The target was a CBS domain-containing protein from Actinomycetota.

Target sequence: MARVVADATVADAASAMTAIDVGAVVVGDDERPAALISERDVVRVVASGKDPATVWATDVASTKLVWCDAEATIDQVAARMMDRYVRHILVERDGALVGIVSARDLLGVYSAYGADPETDSA

Starting minibinder: SERFRELFALAAKNIEELRELAERIARGGTATEEDRREARRIVEEDDEDYPIEVIEELRRRRQ

This is the structural model for those sequences.
């Protein structure tokens, strides 16, 4: 499961994201996480002029966590993202985190369904 | 169709530029002046609705 330790820096989070090829990681080692940091958060830190190596992930991570059941359909997940204004949804099974779905993941899934080429659009 | 292709390209661009910048930070641990300039551009021009607008349209097509 993609996560960083509670005292990780934003740079540590970026490294974790890159190492696992994901756009977000949870912060801390709790079985039910309370915070999530994303690539967008990394970019915001850089834009602010701060050094990512000196900013704690916990200081910028989102605590507005939106969950869905592991049995939720792709359409249900997408609707929840739109309704809740989030780009990541944590997936739970029996109260435990089993995955994270991103807007990027959904875009890939819908595009692979044969709607349009995802990389060659004009 | 032209509008959809343009929207798709904007969403894909947004997703990729976030990833590329995060990857540069991952490799270096700190931001260069160029990284800061790009980050500011992304934040100022960011439209968090592009990916969601594309997903909404793709969802309709799947129905």
């Amino acid at each position: 499961m993609a996560r960083v330790v509670a005292d990780a820096t934003v740079a540590d989070a970026a490294s974790a994201m890159t190492a696992i090829d994901v756009g977000a990681v949870v912060v801390g080692d709790d079985e039910r996480p309370a915070a999530l940091i994303s690539e967008r958060d990394v970019v915001r830190v850089v834009a602010s002029g701060k050094d990512p190596a000196t900013v704690w992930a916990t200081d910028v991570a989102s605590t507005k966590l939106v969950w869905c059941d592991a049995e939720a359909t792709i359409d249900q997940v997408a609707a929840r993202m739109m309704d809740r204004y989030v780009r990541h949804i944590l997936v739970e099974r029996d109260g435990a985190l089993v995955g994270i779905v991103s807007a990027r993941d959904l875009l890939g899934v819908y595009s692979a369904y044969g709607a349009d080429p995802e990389t060659d659009s004009a | 169709s032209e509008r959809f292709r343009e929207l798709f390209a904007l969403a894909a661009k947004n997703i990729e530029e976030l990833r590329e910048l995060a990857e540069r930070i991952a490799r270096g641990g700190t931001a260069t002046e160029e990284d800061r300039r790009e980050a500011r551009r992304i934040v100022e021009e960011d439209d968090e609705d592009y990916p969601i607008e594309v997903i909404e349209e793709l969802r309709r097509r799947r129905q």

All structures and effects described here were computed by comparing predicted complexes, and none was measured.

## Design 1: E48L and I55E

In the starting binder, Glu48 formed a salt bridge with target Arg44 and a backbone hydrogen bond with Arg87, while Ile55 lay against target Ala103, Leu106, Leu107 and Tyr110. With E48L and I55E, the complex was predicted to be far less stable, and the starting design remained the incumbent.

The variant could not be placed reliably on the target. Losing a charge pair and putting a carboxylate into a hydrophobic patch were both plausible causes.

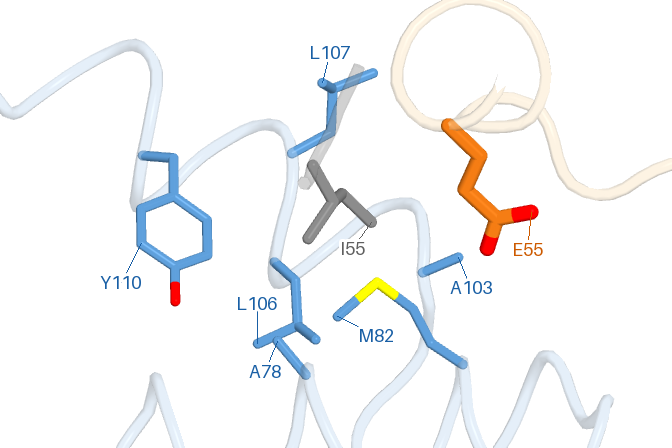
I55E laid onto the earlier pose, with the old side chain gray, the new one orange, and target residues including Ala103, Leu106, Leu107 and Tyr110 blue. These views use one predicted model apiece and draw its polar contacts as dashes; only those that persist from model to model count as bonds in the text.

## Design 2: A11L and R36T

Binder Ala11 grazed target Leu107, and binder Arg36 rested on target Val46. Our model estimated that A11L with R36T left binding about the same, so neither was kept.

Leu11 packed against target Leu107, whereas Thr36 only brushed target Val46, Ala47 and Gly49. A small gain may have offset a small loss.

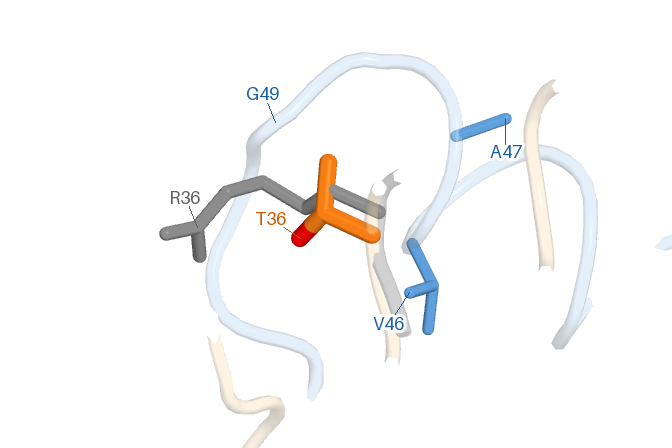
R36T beside target Val46, Ala47 and Gly49.

## Design 3: L18R and I25L

On the binder's first helix, Leu18 contacted target Arg40 and Val43, and Ile25 sat among target Ala11, Ala14, Val42, Val46 and Pro52. L18R and I25L severely undermined the modelled interaction and were discarded.

No dependable arrangement emerged. The new arginine may have been repelled by target Arg40, and leucine, branching differently from isoleucine, may have fitted the pocket poorly.

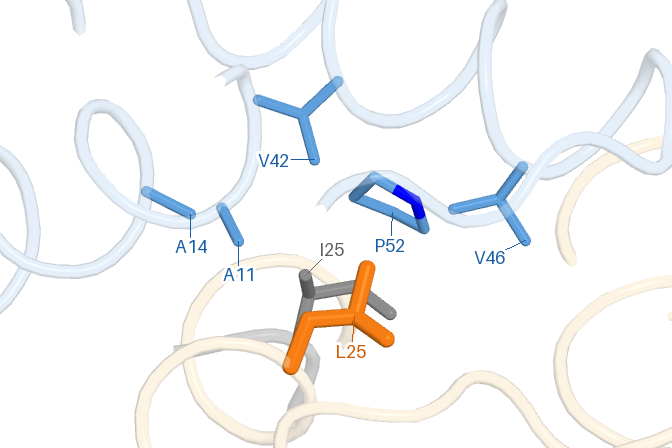
I25L among target Ala11, Ala14, Val42, Val46 and Pro52.

## Design 4: F4L

Phe4, near the binder's amino terminus, had no consistent partner on the target. With F4L, the complex was expected to be about as stable as before, and the incumbent stayed.

Leucine also found no lasting contact, which probably explained the indifference.

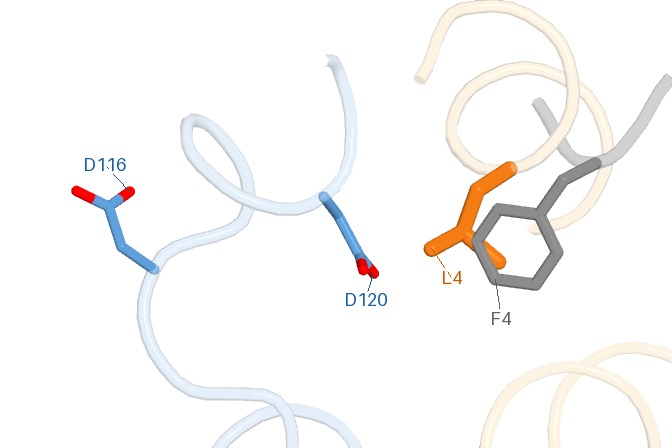
F4L with target Asp116 and Asp120.

## Design 5: P51L

Pro51, early in the binder's third helix, scarcely reached target Ala103. Our model estimated that P51L boosted binding, and this design became the incumbent.

Leu51 settled against target Ala103, although binder Val54 and Arg59 lost their respective contacts with target Leu107 and Ala79. The longer hydrophobic side chain probably filled space that proline had left open.

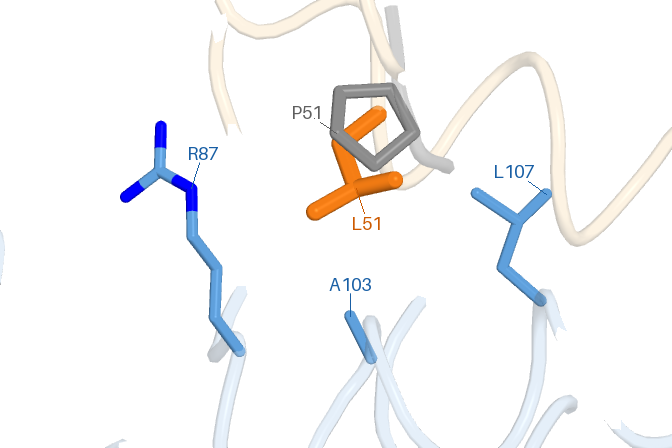
P51L beside target Arg87, Ala103 and Leu107.

## Design 6: D49Q

Binder Asp49 lay against target Tyr85 and Arg87, making a hydrogen bond to the first and a salt bridge to the second. D49Q left the predicted interaction essentially undisturbed and was not adopted.

Gln49 barely reached target Tyr85, but binder Asp46 and Asn14 picked up polar contacts with target Arg87, which may have compensated.

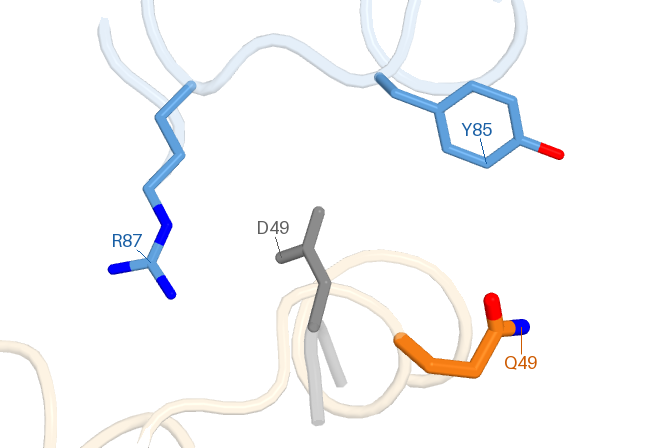
D49Q beside target Tyr85 and Arg87.

## Design 7: L18V and I55E

Binder Leu18 touched target Arg40 and Val43, and binder Ile55 touched target Leu106, Leu107 and Tyr110. Once the binder acquired L18V and I55E, the complex was predicted to be less stable, so the incumbent held.

Val18 kept the old partners and added target Glu39, but Glu55 only skimmed target Tyr85, and the binder shifted. The hydrophobic patch probably disfavored a charge, though I55E was never tested alone.

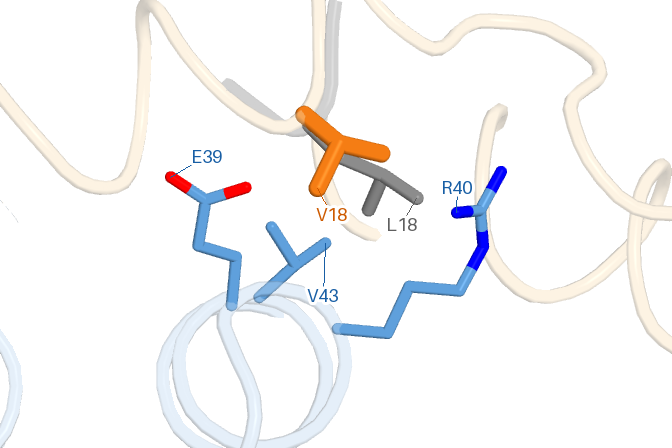
L18V beside target Glu39, Arg40 and Val43.

## Design 8: D49V and I55A

Binder Asp49 engaged target Tyr85 and Arg87, while binder Ile55 covered target Leu106, Leu107 and Tyr110. Our model estimated that D49V with I55A diminished binding, and both were dropped.

Val49 had no steady partner, and Ala55 hardly reached target Tyr110. Since design 6 had tolerated losing the charge at 49, lost packing at 55 seemed the likelier cause, although valine may have carried its own cost.

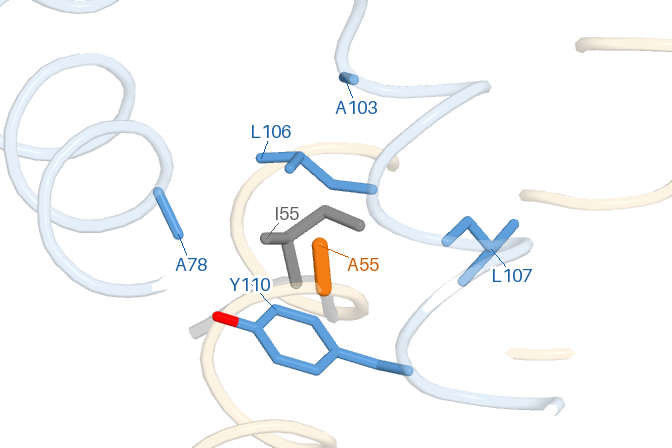
I55A with target Ala78, Ala103, Leu106, Leu107 and Tyr110.

## Design 9: A26K

Ala26, late in the binder's first helix, nestled against target Ala14 and Thr18. Owing to A26K, the computed interaction was severely weakened, and alanine stayed.

The model found no convincing placement. This single mutation suggested that the helices met too closely there to admit a long, charged side chain.

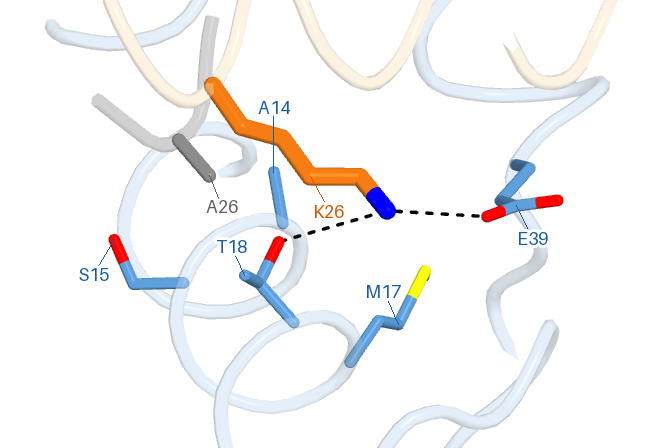
A26K with target Ala14, Ser15, Met17, Thr18 and Glu39.

## Design 10: I15F and R19M

Binder Ile15 leaned on target Arg104. Binder Arg19 formed a salt bridge with target Asp21, touched Glu39 and lay near the like charge of Arg104. With I15F and R19M, the complex was expected to be far less stable, and the pair was rejected.

The new contacts could not be assigned with confidence. Methionine removed a possible repulsion but also the salt bridge, and phenylalanine may have been too bulky.

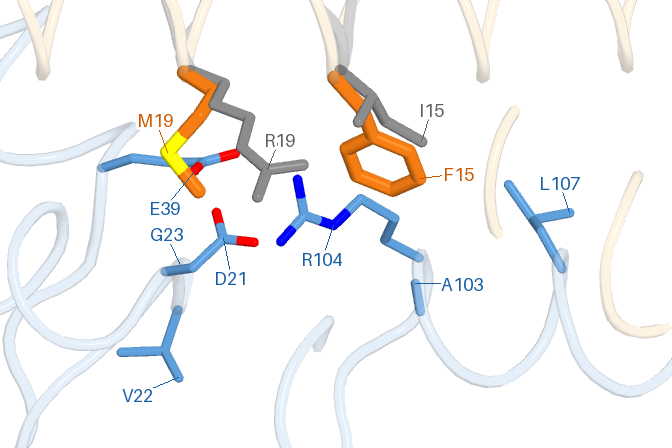
R19M and I15F with target residues including Asp21, Glu39, Arg104 and Leu107.

## Design 11: A39K and I55L

Ala39, on the binder's second helix, faced target Val46 and Ala47, and binder Ile55 met target Leu106, Leu107 and Tyr110. Our model estimated that A39K with I55L sharply diminished binding, so the incumbent remained.

No reliable complex was obtained. Lysine may again have crowded a site suited to alanine, but the altered shape at 55 could not be excluded as a cause.

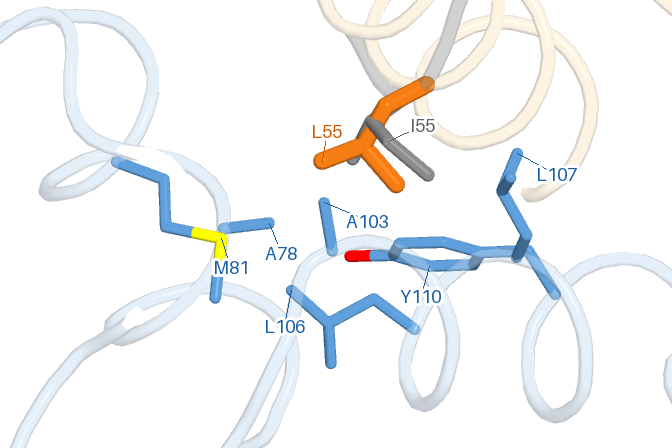
I55L with target residues including Ala103, Leu106, Leu107 and Tyr110.

## Design 12: I15L and I52F

Binder Ile15 contacted target Arg104, and binder Ile52 contacted target Met82. Due to I15L and I52F, the predicted interaction was reinforced, and both joined P51L in the incumbent.

Leu15 kept its contact with target Arg104 and added a backbone hydrogen bond, while Phe52 spread across target Met82, Tyr85 and Val86. Binder Asp46 and Glu48 gained salt bridges to target arginines, although binder Ile55 lost some packing. The ring's broader coverage was a plausible reason, but neither mutation was isolated.

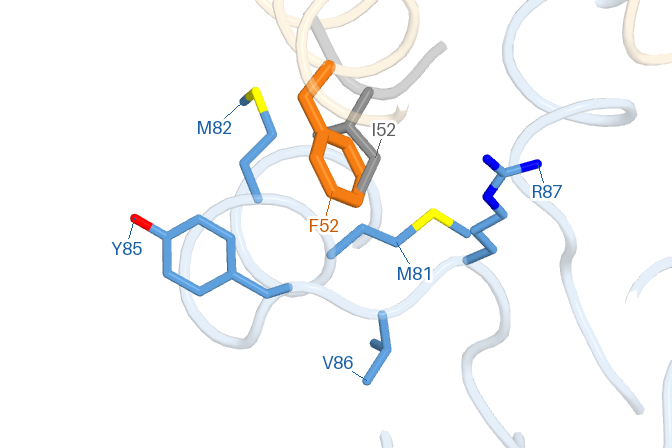
I52F with target Met81, Met82, Tyr85, Val86 and Arg87.

## Design 13: R19W, G29D and R59A

Binder Arg19 formed salt bridges with target Asp21 and Glu39. The binder's loop residue Gly29 grazed target Ala11 and Asp51 through Ala53, and its Arg59 lay against target Asp75, Ala78 and Ala79. With R19W, G29D and R59A, the complex was predicted to be far less stable, and none was retained.

Trp19 packed against target Asp21, Val22, Glu39 and Arg104 without salt bridges. Asp29 brushed the like-charged target Asp51, and Ala59 met target Tyr110. Lost charge pairing at 19 would also fit design 10, although other mutations accompanied it both times.

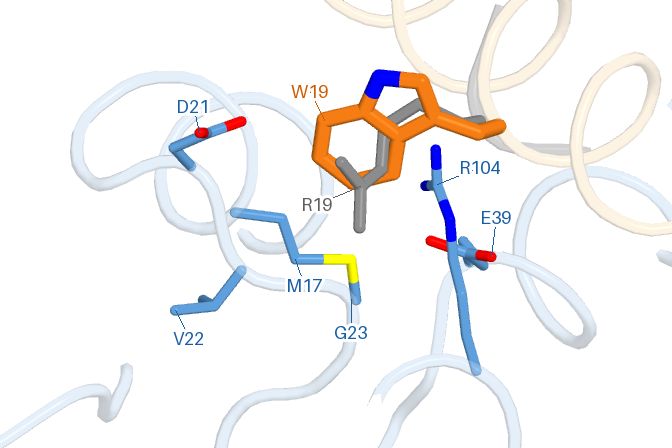
R19W with target residues including Asp21, Val22, Glu39 and Arg104.

## Design 14: F4L

In this incumbent, binder Phe4 rested on target Pro117. Our model estimated that F4L did not appreciably change binding, and phenylalanine stayed.

Leu4 made no steady contact, suggesting that this peripheral packing contributed little.

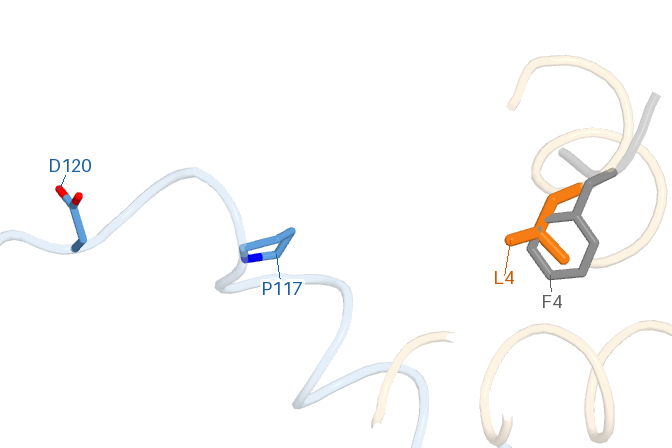
F4L with target Pro117 and Asp120.

## Design 15: E57Q

Glu57, on the binder's third helix, had no regular contact with the target. After E57Q, the modelled interaction was largely undisturbed, and the incumbent was kept.

Gln57 was equally unengaged, so the charge there probably mattered little to the interface.

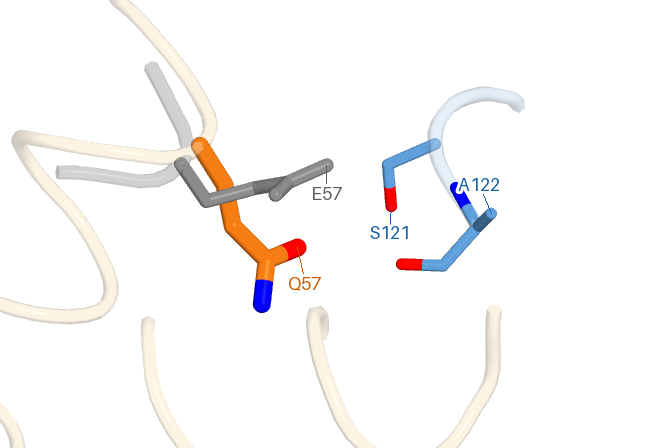
E57Q with target Ser121 and Ala122.

## Design 16: L51F

Binder Leu51 now touched target Arg87, Ala103 and Leu107. With L51F, the complex was expected to be about as stable as before, so leucine remained.

Phe51 still covered target Arg87 and Ala103, while binder Ile55 lost its contact with that alanine. The site apparently accepted either large hydrophobic residue without rewarding extra bulk.

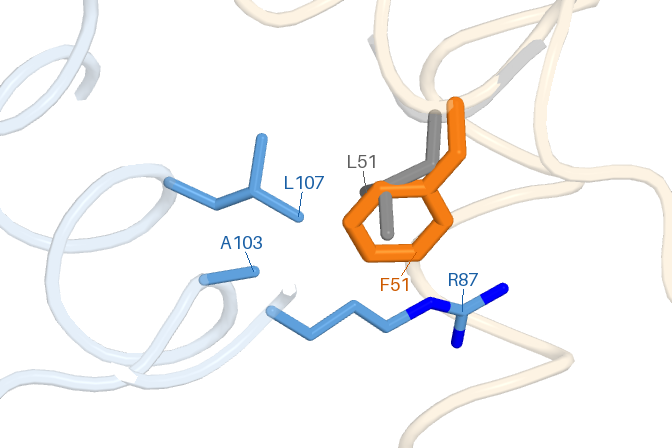
L51F beside target Arg87, Ala103 and Leu107.

## Design 17: A11V, R36I and D47N

Binder Ala11 and Asp47 lacked steady partners, and binder Arg36 only skimmed target Val46 and Gly49. Our model estimated that A11V, R36I and D47N together boosted binding, and all were carried forward.

Ile36 packed against target Gly49, Val11 grazed target Leu107, and Asn47 remained unengaged. Elsewhere, binder Ala22 met target Val42, binder Ile55 met target Leu107, and binder Arg40 hydrogen-bonded to the backbone of target Ala47, while a few other contacts lapsed. Small adjustments may have added up, but the contacts singled out no one mutation.

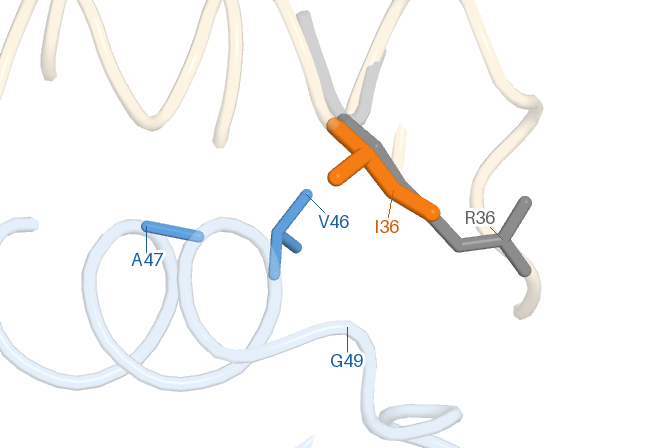
R36I beside target Val46, Ala47 and Gly49.

## What the predictions favored

Design 17 was the best overall. It carried A11V, I15L, R36I, D47N, P51L and I52F, and was predicted to bind far better than the starting design.

Final sequence: SERFRELFALVAKNLEELRELAERIARGGTATEEDIREARRIVEEDNEDYLFEVIEELRRRRQ

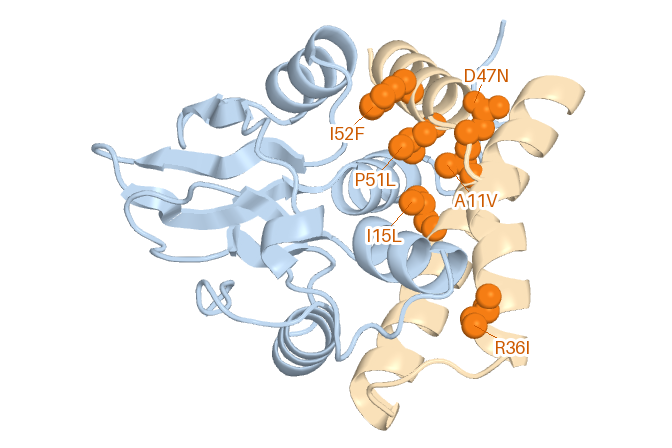
The whole final complex, with the target pale blue, the binder pale orange, and side chains that differ from the start as orange spheres.

The predictions favored closely fitted nonpolar side chains on the binder's first two helices. Leu18, Leu21, Ile25 and Ile42 covered the surface around target Val42, Val43 and Val46, with small alanines at binder positions 22, 26 and 39. On the third helix, the favored residues were leucine or phenylalanine at 51 against target Ala103, isoleucine at 55 near target Leu107, and phenylalanine at 52 over target Met82 and Tyr85, the last tested only alongside binder Leu15.

Complementary charges flanked this packing. Binder Arg19 paired with target Asp21 and Glu39, binder Asp46 and Glu48 with target Arg40 and Arg87, and binder Arg62 with target Asp75. Binder positions 4, 49 and 57 tolerated mild substitutions.

The clearest change to avoid was lysine at binder position 26. With less certainty, because the mutations came in combinations, the predictions also disfavored positive charges at 18 or 39, an acidic or very small residue at 55, and hydrophobic replacements for Arg19 or Glu48.